Nanobody substitutions against a bacterial DUF1292 domain-containing protein

Target sequence: MIDKENLIILTDGKGNEIQMEFLDLIEYEGYEYVVMAEDGSDEVVIMEQVPNADGTTATYNDVLNDEVINRVFDIFKEKYK

Starting nanobody (VHH) sequence: QVQLQESGGGLVAAGGSLRLSCAASGNDFIIIYSGWYRQAPGKERELVASIYRPAETKYADSVKGRFTISRDNAKNTVYLAMASLKPEDTAVYYCAARVFEFISDTQGRYRLRDYWGQGTQVTVSS

Predicted structure:
């Protein structure tokens, strides 16, 4: 079993906990986007990371713009080519 | 969908060298993590070396300075250069990878999967 390095837990709007693995942070057009994998589903997702005022936590927002999603995935893929 | 195939194992005298290779095959994939693990008889499988992102490497203490992991991204192949081999390095060596796969029927959908090779035997004689 391959050890996972960075696990984070997100809480959905119903209070359910979703364990995610952080893969990378991608800066695109002045915003930060995280590439993550959901534990159990194998699906890779993109969320916008917005640092909170406390300097140690962040809020993760859905990304609704498909063009942004595709561009972030392209940058991620190029980084690992 | 992705397959990993190790090669380069064999019998070698103590103090000798070997180079293991792990070739990945499949369609539309990117390896984001590669690792070499080993398992000696009666022991648990242990991490030997890993390479994460383009060049971030880690090694087990027992192999530092003797083993070097590297990648050739154009060939989808990871290598383990093993020098100054010792009898305690005798084991079956396994290649492992975490793979970013494009799912071609939906834009922007990708998955992350773990793959393992079948193993290659390394035997170091005293």
């Amino acid at each position: 079993m391959i050890d996972k390095e960075n696990l984070i837990i997100l809480t959905d709007g119903k209070g359910n906990e979703i364990q995610m693995e952080f893969l990378d942070l991608i800066e695109y057009e002045g915003y930060e986007y995280v590439v993550m994998a959901e534990d159990g589903s194998d699906e890779v997702v993109i969320m916008e990371q917005v640092p909170n005022a406390d300097g140690t936590t962040a809020t993760y927002n859905d990304v609704l713009n498909d063009e942004v999603i595709n561009r972030v995935f392209d940058i991620f893929k190029e980084k690992y080519k | 969908q992705v397959q990993l195939q190790e090669s380069g194992g064999g019998l070698v005298a103590a103090g000798g060298s070997l180079r293991l290779s792990c070739a990945a095959s499949g369609n539309d994939f990117i390896i984001i993590y590669s690792g070499w693990y080993r398992q000696a008889p009666g022991k648990e499988r242990e991490l030997v070396a890993s390479i994460y992102r383009p060049a971030e490497t880690k090694y087990a203490d027992s192999v530092k300075g003797r083993f070097t992991i590297s990648r050739d991204n154009a060939k989808n192949t990871v290598y383990l250069a093993m020098a100054s081999l010792k009898p305690e390095d005798t084991a079956v060596y396994y290649c492992a990878a975490r793979v970013f796969e494009f799912i071609s029927d939906t834009q922007g959908r990708y998955r992350l999967r773990d793959y393992w090779g079948q193993g290659t035997q390394v035997t170091v004689s005293s």

The site on this DUF1292 protein includes a hydrophobic patch where Leu23, Ala37 and Val44, on strands, meet Phe73, Phe76 and Tyr80, on a helix. Around it lie Ile2 near the N-terminus, Lys77 on the helix, and the acidic Glu5, Glu21, Asp24 and Asp42. Numbering is sequential along each chain and follows no antibody scheme. All structures and effects on binding are inferred by computation, not measured.

Step 1 changes binder proline 54 to leucine in CDR2, with the starting design as the current lead. There is reason to expect that this makes binding neither stronger nor weaker. Pro54 only grazes target Tyr80, whereas Leu54 rests against it. The fuller contact brings no evident benefit, and proline stays.

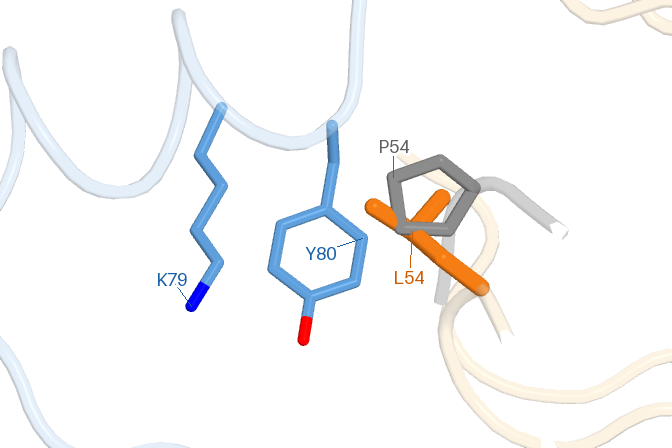
Proline 54 to leucine beside target Lys79 and Tyr80, with the old side chain in gray, the new one in orange and target residues in blue. Dashes in these pictures mark polar contacts in a single prediction; the text goes by what most predictions agree on, which may be fewer bonds.

Step 2 combines isoleucine 30 to glutamine in CDR1 with arginine 53 to leucine in CDR2. Binding is expected to decrease relative to the current lead. Ile30 lies against target Lys77 and Tyr80, while Arg53 contacts Tyr80 and forms a salt bridge with Asp24. The variant cannot be placed reliably on the target. Added polarity at 30 or lost charge at 53 could be responsible.

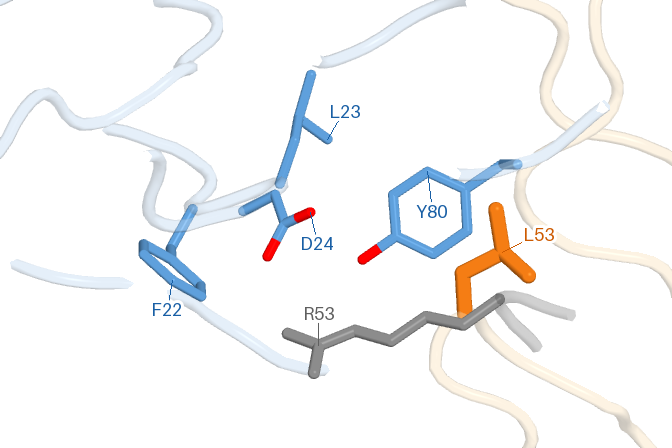
Arginine 53 to leucine, with target Phe22, Leu23, Asp24 and Tyr80.

Status of step 3, isoleucine 32 to valine in CDR1 with tyrosine 110 to phenylalanine in CDR3: predicted affinity diminished. In the current lead, Ile32 sits against target Leu23, Phe76 and Tyr80. Tyr110 pairs its backbone with that of target Val44, lies along Phe73 and Lys77, and hydrogen bonds to Lys77. The variant loses only a methyl and a hydroxyl, yet its binding geometry is uncertain, and this step cannot separate the two.

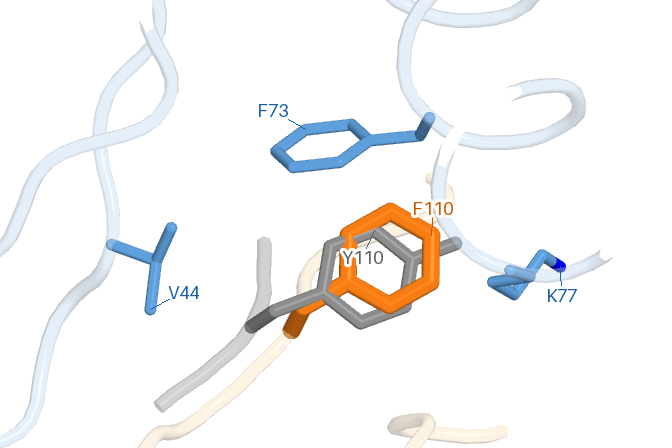
Tyrosine 110 to phenylalanine, with target Val44, Phe73 and Lys77.

Step 4 pairs isoleucine 30 to valine with tyrosine 110 to phenylalanine, and there is reason to expect weaker binding. Both substitutions trim side chains that meet target Lys77, and phenylalanine has no hydroxyl to offer the lysine. No dependable model of the complex emerges, so the new contacts are unknown.

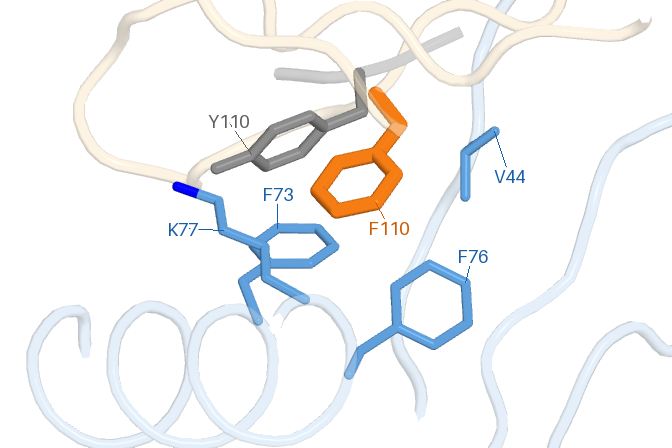
Tyrosine 110 to phenylalanine, with target Val44, Phe73, Phe76 and Lys77.

Step 5 takes isoleucine 30 to valine alone, and binding is expected to stay level with the current lead. Val30 still reaches target Lys77 and Tyr80, although binder Phe100 and Tyr110 lose their packing against Lys77. Since valine alone is tolerated, the loss in step 4 points to the missing hydroxyl at 110. Ile30 stays.

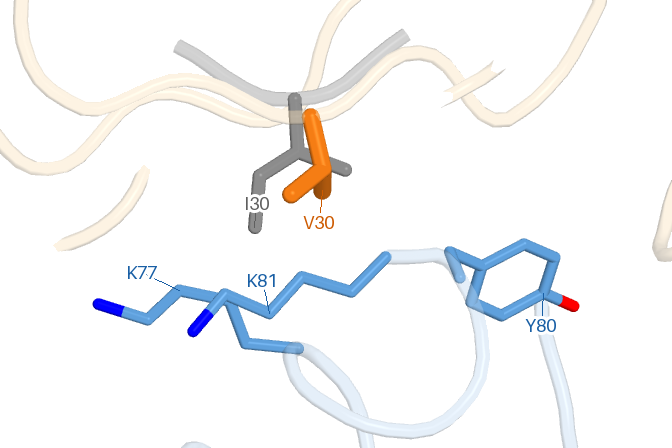
Isoleucine 30 to valine, with target Lys77, Tyr80 and Lys81.

Status of step 6, lysine 58 to asparagine in CDR2 with tyrosine 110 to valine: predicted affinity diminished. Asparagine cannot reproduce the salt bridge from Lys58 to target Glu5, and valine lacks the ring and hydroxyl that Tyr110 presents to the target helix. Either loss may matter, but the modelled complex is too uncertain to tell.

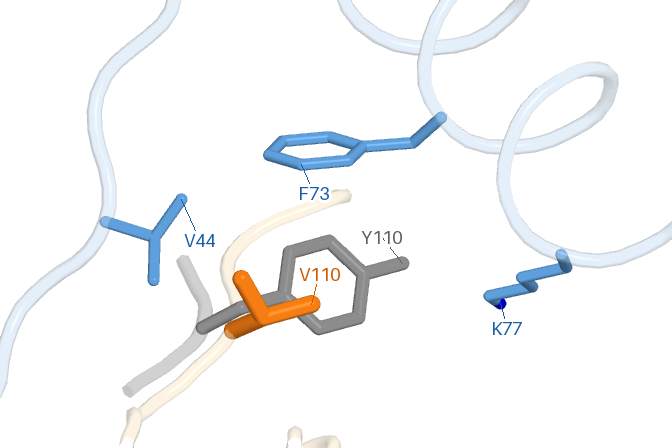
Tyrosine 110 to valine, with target Val44, Phe73 and Lys77.

Step 7 changes alanine 96 to proline and arginine 113 to serine, both in CDR3. Binding is expected to fall below that of the current lead. Ala96 contacts target Ile2, and Arg113 forms a salt bridge with target Asp42. Proline may distort the base of the loop, and serine removes the charge, though without a reliable placement both explanations are conjecture.

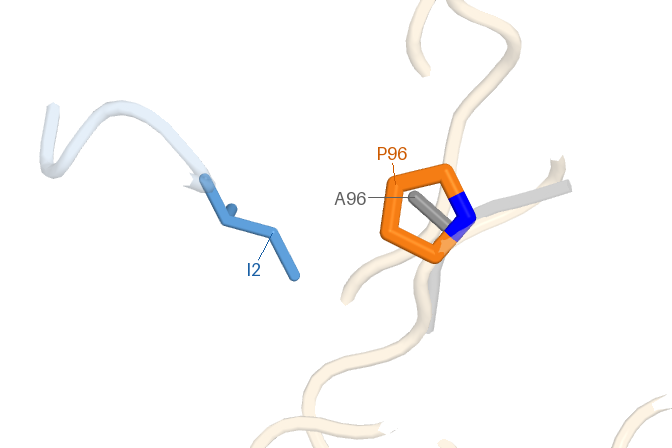
Alanine 96 to proline, with target Ile2.

Step 8 joins proline 54 to tyrosine with phenylalanine 100 to tyrosine, and there is reason to expect weaker binding. Pro54 hardly reaches target Tyr80, but Phe100, in CDR3, nestles among target Val44, Phe73, Phe76 and Lys77. A hydroxyl could be costly in that largely nonpolar setting, or the bulk at 54 could interfere. The variant yields no trustworthy arrangement to inspect.

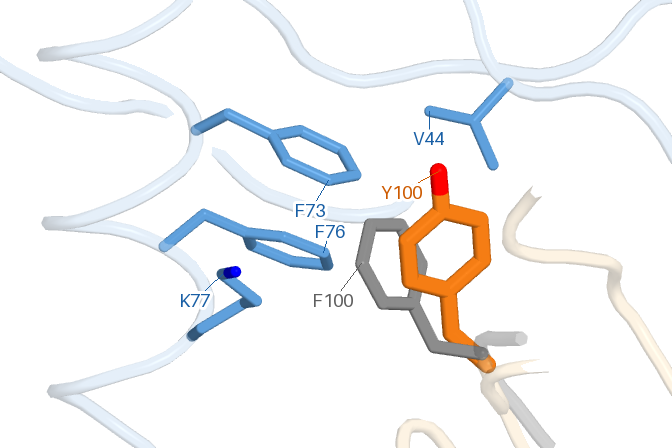
Phenylalanine 100 to tyrosine, with target Val44, Phe73, Phe76 and Lys77.

Status of step 9, alanine 97 to isoleucine with arginine 113 to aspartate, both in CDR3: predicted affinity retained. Residue 97 only brushes target Ile2 in either form. At 113, the salt bridge with target Asp42 gives way to neighbouring negative charges. These contacts do not explain the level outcome, though it suggests that the bridge contributes little. Neither substitution is kept.

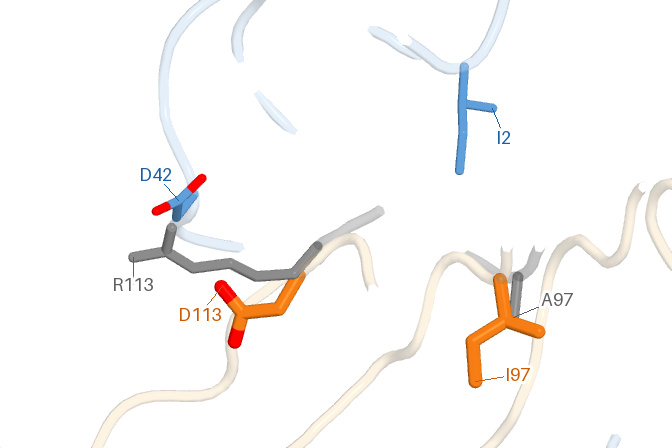
Arginine 113 to aspartate and alanine 97 to isoleucine, with target Ile2 and Asp42.

Step 10 changes tyrosine 52 to leucine in CDR2 and alanine 96 to leucine. Binding is expected to decrease relative to the current lead. Tyr52 hydrogen bonds to the backbone of target Leu23, which a leucine side chain cannot do, and a larger residue at 96 may crowd target Ile2. The variant's position on the target is unresolved, and neither substitution can be singled out.

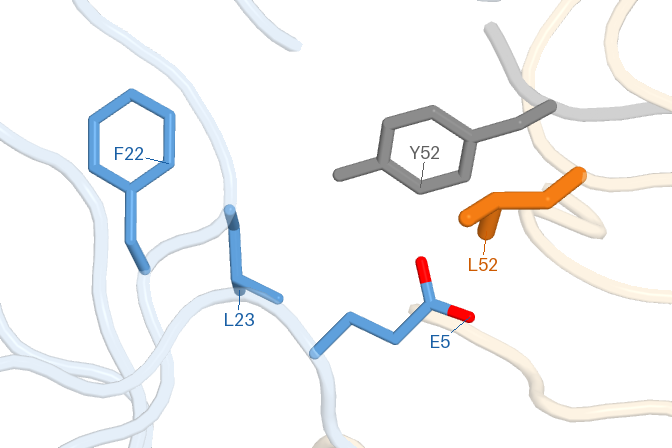
Tyrosine 52 to leucine, with target Glu5, Phe22 and Leu23.

Step 11 combines arginine 98 to lysine with phenylalanine 100 to valine in CDR3. There is reason to expect that this makes binding much stronger. Arg98 contacts target Ile2 and forms a salt bridge with Glu21, but sits near the like charge of Lys4. Lys98 keeps the favorable contacts, is no longer close to Lys4, and adds a hydrogen bond to the backbone of target Asp3.

Val100 holds on to target Val44 and Phe76 while giving up Phe73 and Lys77, and binder Ile30 now reaches Phe76. Reduced repulsion may help, as may a smaller side chain that lets the loops settle onto the patch, but the credit cannot be divided. Both substitutions enter the current lead.

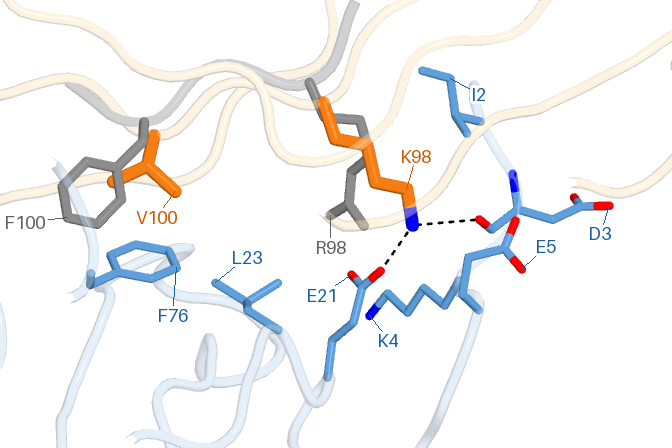
Arginine 98 to lysine and phenylalanine 100 to valine, with target Ile2, Asp3, Lys4, Glu5, Glu21, Leu23 and Phe76.

Status of step 12, tyrosine 110 to arginine: predicted affinity improved over the current lead. Arg110 preserves the backbone hydrogen bond with target Val44 and the contact with Phe73. It gives up the tyrosine's packing against Val44 and Lys77, and hydrogen bonds to Asn70 instead of Lys77. Arginine plausibly suits this spot because its long stem can lie on an aromatic ring while its tip reaches a polar partner along the helix. Arg110 is carried forward.

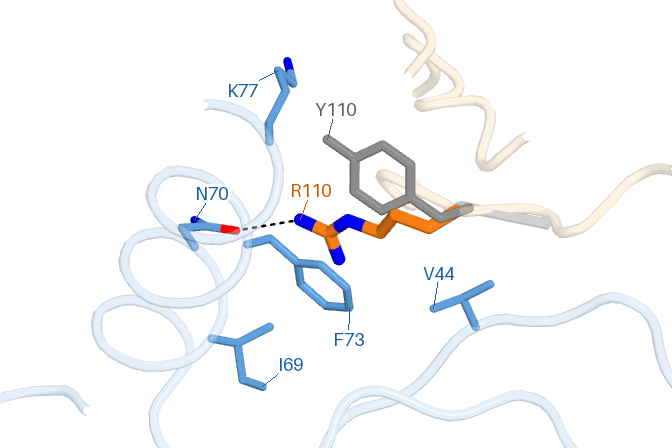
Tyrosine 110 to arginine, with target Val44, Ile69, Asn70, Phe73 and Lys77.

Step 13 changes arginine 113 to glycine, and binding is expected to stay level. The salt bridge with target Asp42 disappears, glycine makes no lasting contact, and binder Phe102 comes away from target Phe73. As in step 9, the bridge appears dispensable, perhaps because water competes well for these charges. The current lead keeps Arg113.

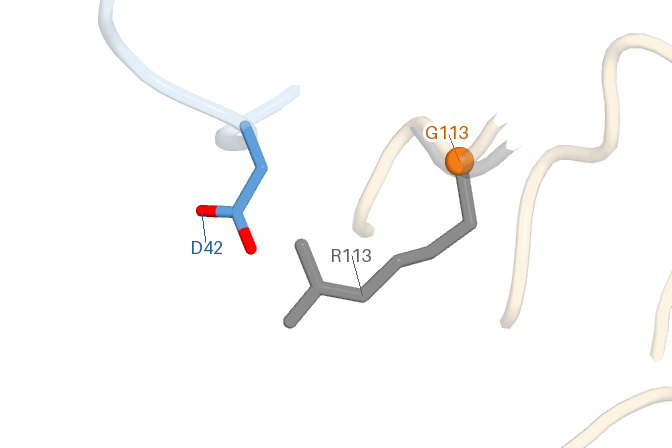
Arginine 113 to glycine, with target Asp42.

Step 14 pairs isoleucine 32 to valine with glutamine 107 to proline, the latter in CDR3. There is reason to expect neither stronger nor weaker binding. Val32 loses target Leu23 but retains Phe76 and Tyr80, and binder Lys98 gains packing against target Glu21. Neither residue at 107 engages the target consistently. The tolerance of valine fits a role for position 110 in step 3, although the background now differs. Neither substitution is adopted.

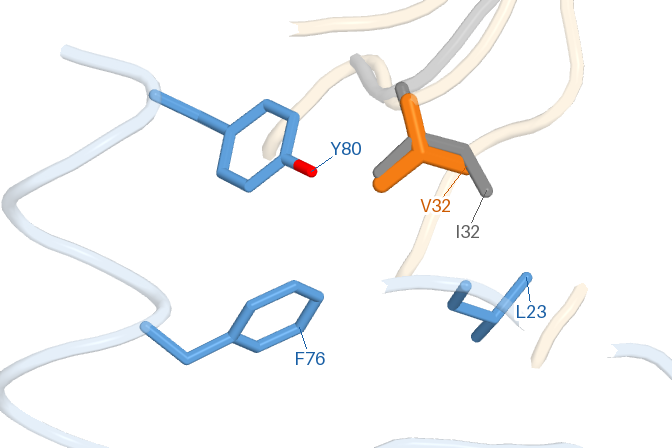
Isoleucine 32 to valine, with target Leu23, Phe76 and Tyr80.

Status of step 15, arginine 110 to phenylalanine: predicted affinity greatly diminished. Phe110 keeps the backbone bond to target Val44 and lies against Val44, Phe73 and Lys77, but the hydrogen bond to Asn70 is gone. Elsewhere, binder Phe102 loses target Phe73 and Phe76, and binder Tyr52 loses its packing against Glu5. A polar tip, which arginine and tyrosine have and phenylalanine and valine lack, seems to matter more here than extra nonpolar contact. Arg110 stays.

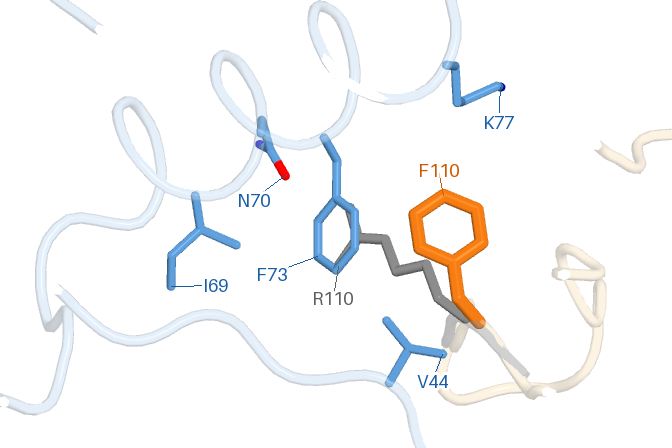
Arginine 110 to phenylalanine, with target Val44, Ile69, Asn70, Phe73 and Lys77.

Step 16 changes arginine 111 to leucine and aspartate 114 to asparagine in CDR3. Binding is expected to remain about level with the current lead. Arg111 skims target Asp42 and Val44, whereas Leu111 settles against Asp42. Asn114 drops the contact with target Ile2, as does binder Tyr33, and binder Tyr52 loses its contact with Glu5 and its hydrogen bond to the Phe22 backbone. The contacts leave unclear why these losses cost so little. The current lead is unchanged.

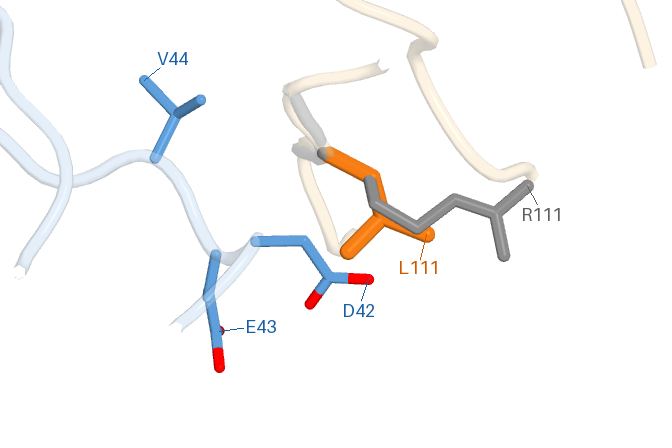
Arginine 111 to leucine, with target Asp42, Glu43 and Val44.

Status of step 17, glycine 108 to alanine in CDR3: predicted affinity retained. Neither residue has a persistent target contact. Binder Tyr52 and Phe102 lose their packing against target Glu5 and Phe76, respectively, without evident cost. The loop appears to tolerate the methyl group, but Gly108 stays.

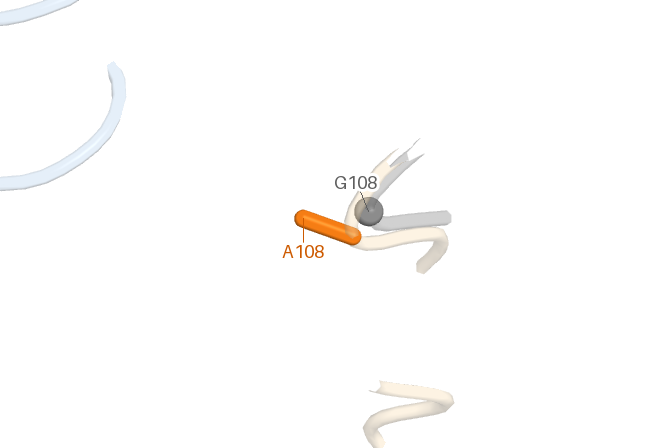
Glycine 108 to alanine, with no target residue close enough to be drawn.

The best design overall comes from step 12 and carries arginine 98 to lysine, phenylalanine 100 to valine and tyrosine 110 to arginine. It is predicted to bind far better than the starting nanobody, with a confidently modelled interface.

Final sequence: QVQLQESGGGLVAAGGSLRLSCAASGNDFIIIYSGWYRQAPGKERELVASIYRPAETKYADSVKGRFTISRDNAKNTVYLAMASLKPEDTAVYYCAAKVVEFISDTQGRRRLRDYWGQGTQVTVSS

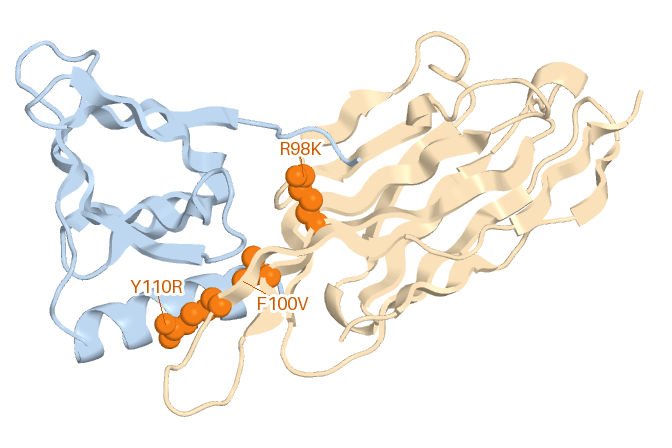
The whole final complex, with the target in pale blue, the binder in pale orange and side chains that differ from the start as orange spheres.

The predictions favor a binder that covers the target's hydrophobic patch with nonpolar side chains, here Ile30, Ile32, Val100, Phe102 and Leu112, with valine tolerated at 30 or 32. The backbones of binder residues 110 and 112 hydrogen bond to target Val44 and Asp42, while binder Tyr33, Ala96, Lys98, Asp114 and Trp116 gather around target Ile2. Salt bridges join binder Asp28, Lys58 and Lys98 to target Lys77, Glu5 and Glu21, respectively. The clearest preferences are lysine at 98 together with a compact valine at 100, and a long side chain with a hydrogen-bonding tip at 110, where arginine is the best of those tried.

The predictions argue most directly against phenylalanine at 110. They also disfavor variants with glutamine at 30, leucine at 52 or 53, asparagine at 58, proline or leucine at 96, tyrosine at 54 or 100, or valine at 110, though each of these appears only in a pair. Positions 97, 107, 108, 111 and 113 look permissive, and the substitutions tried there offer no predicted gain.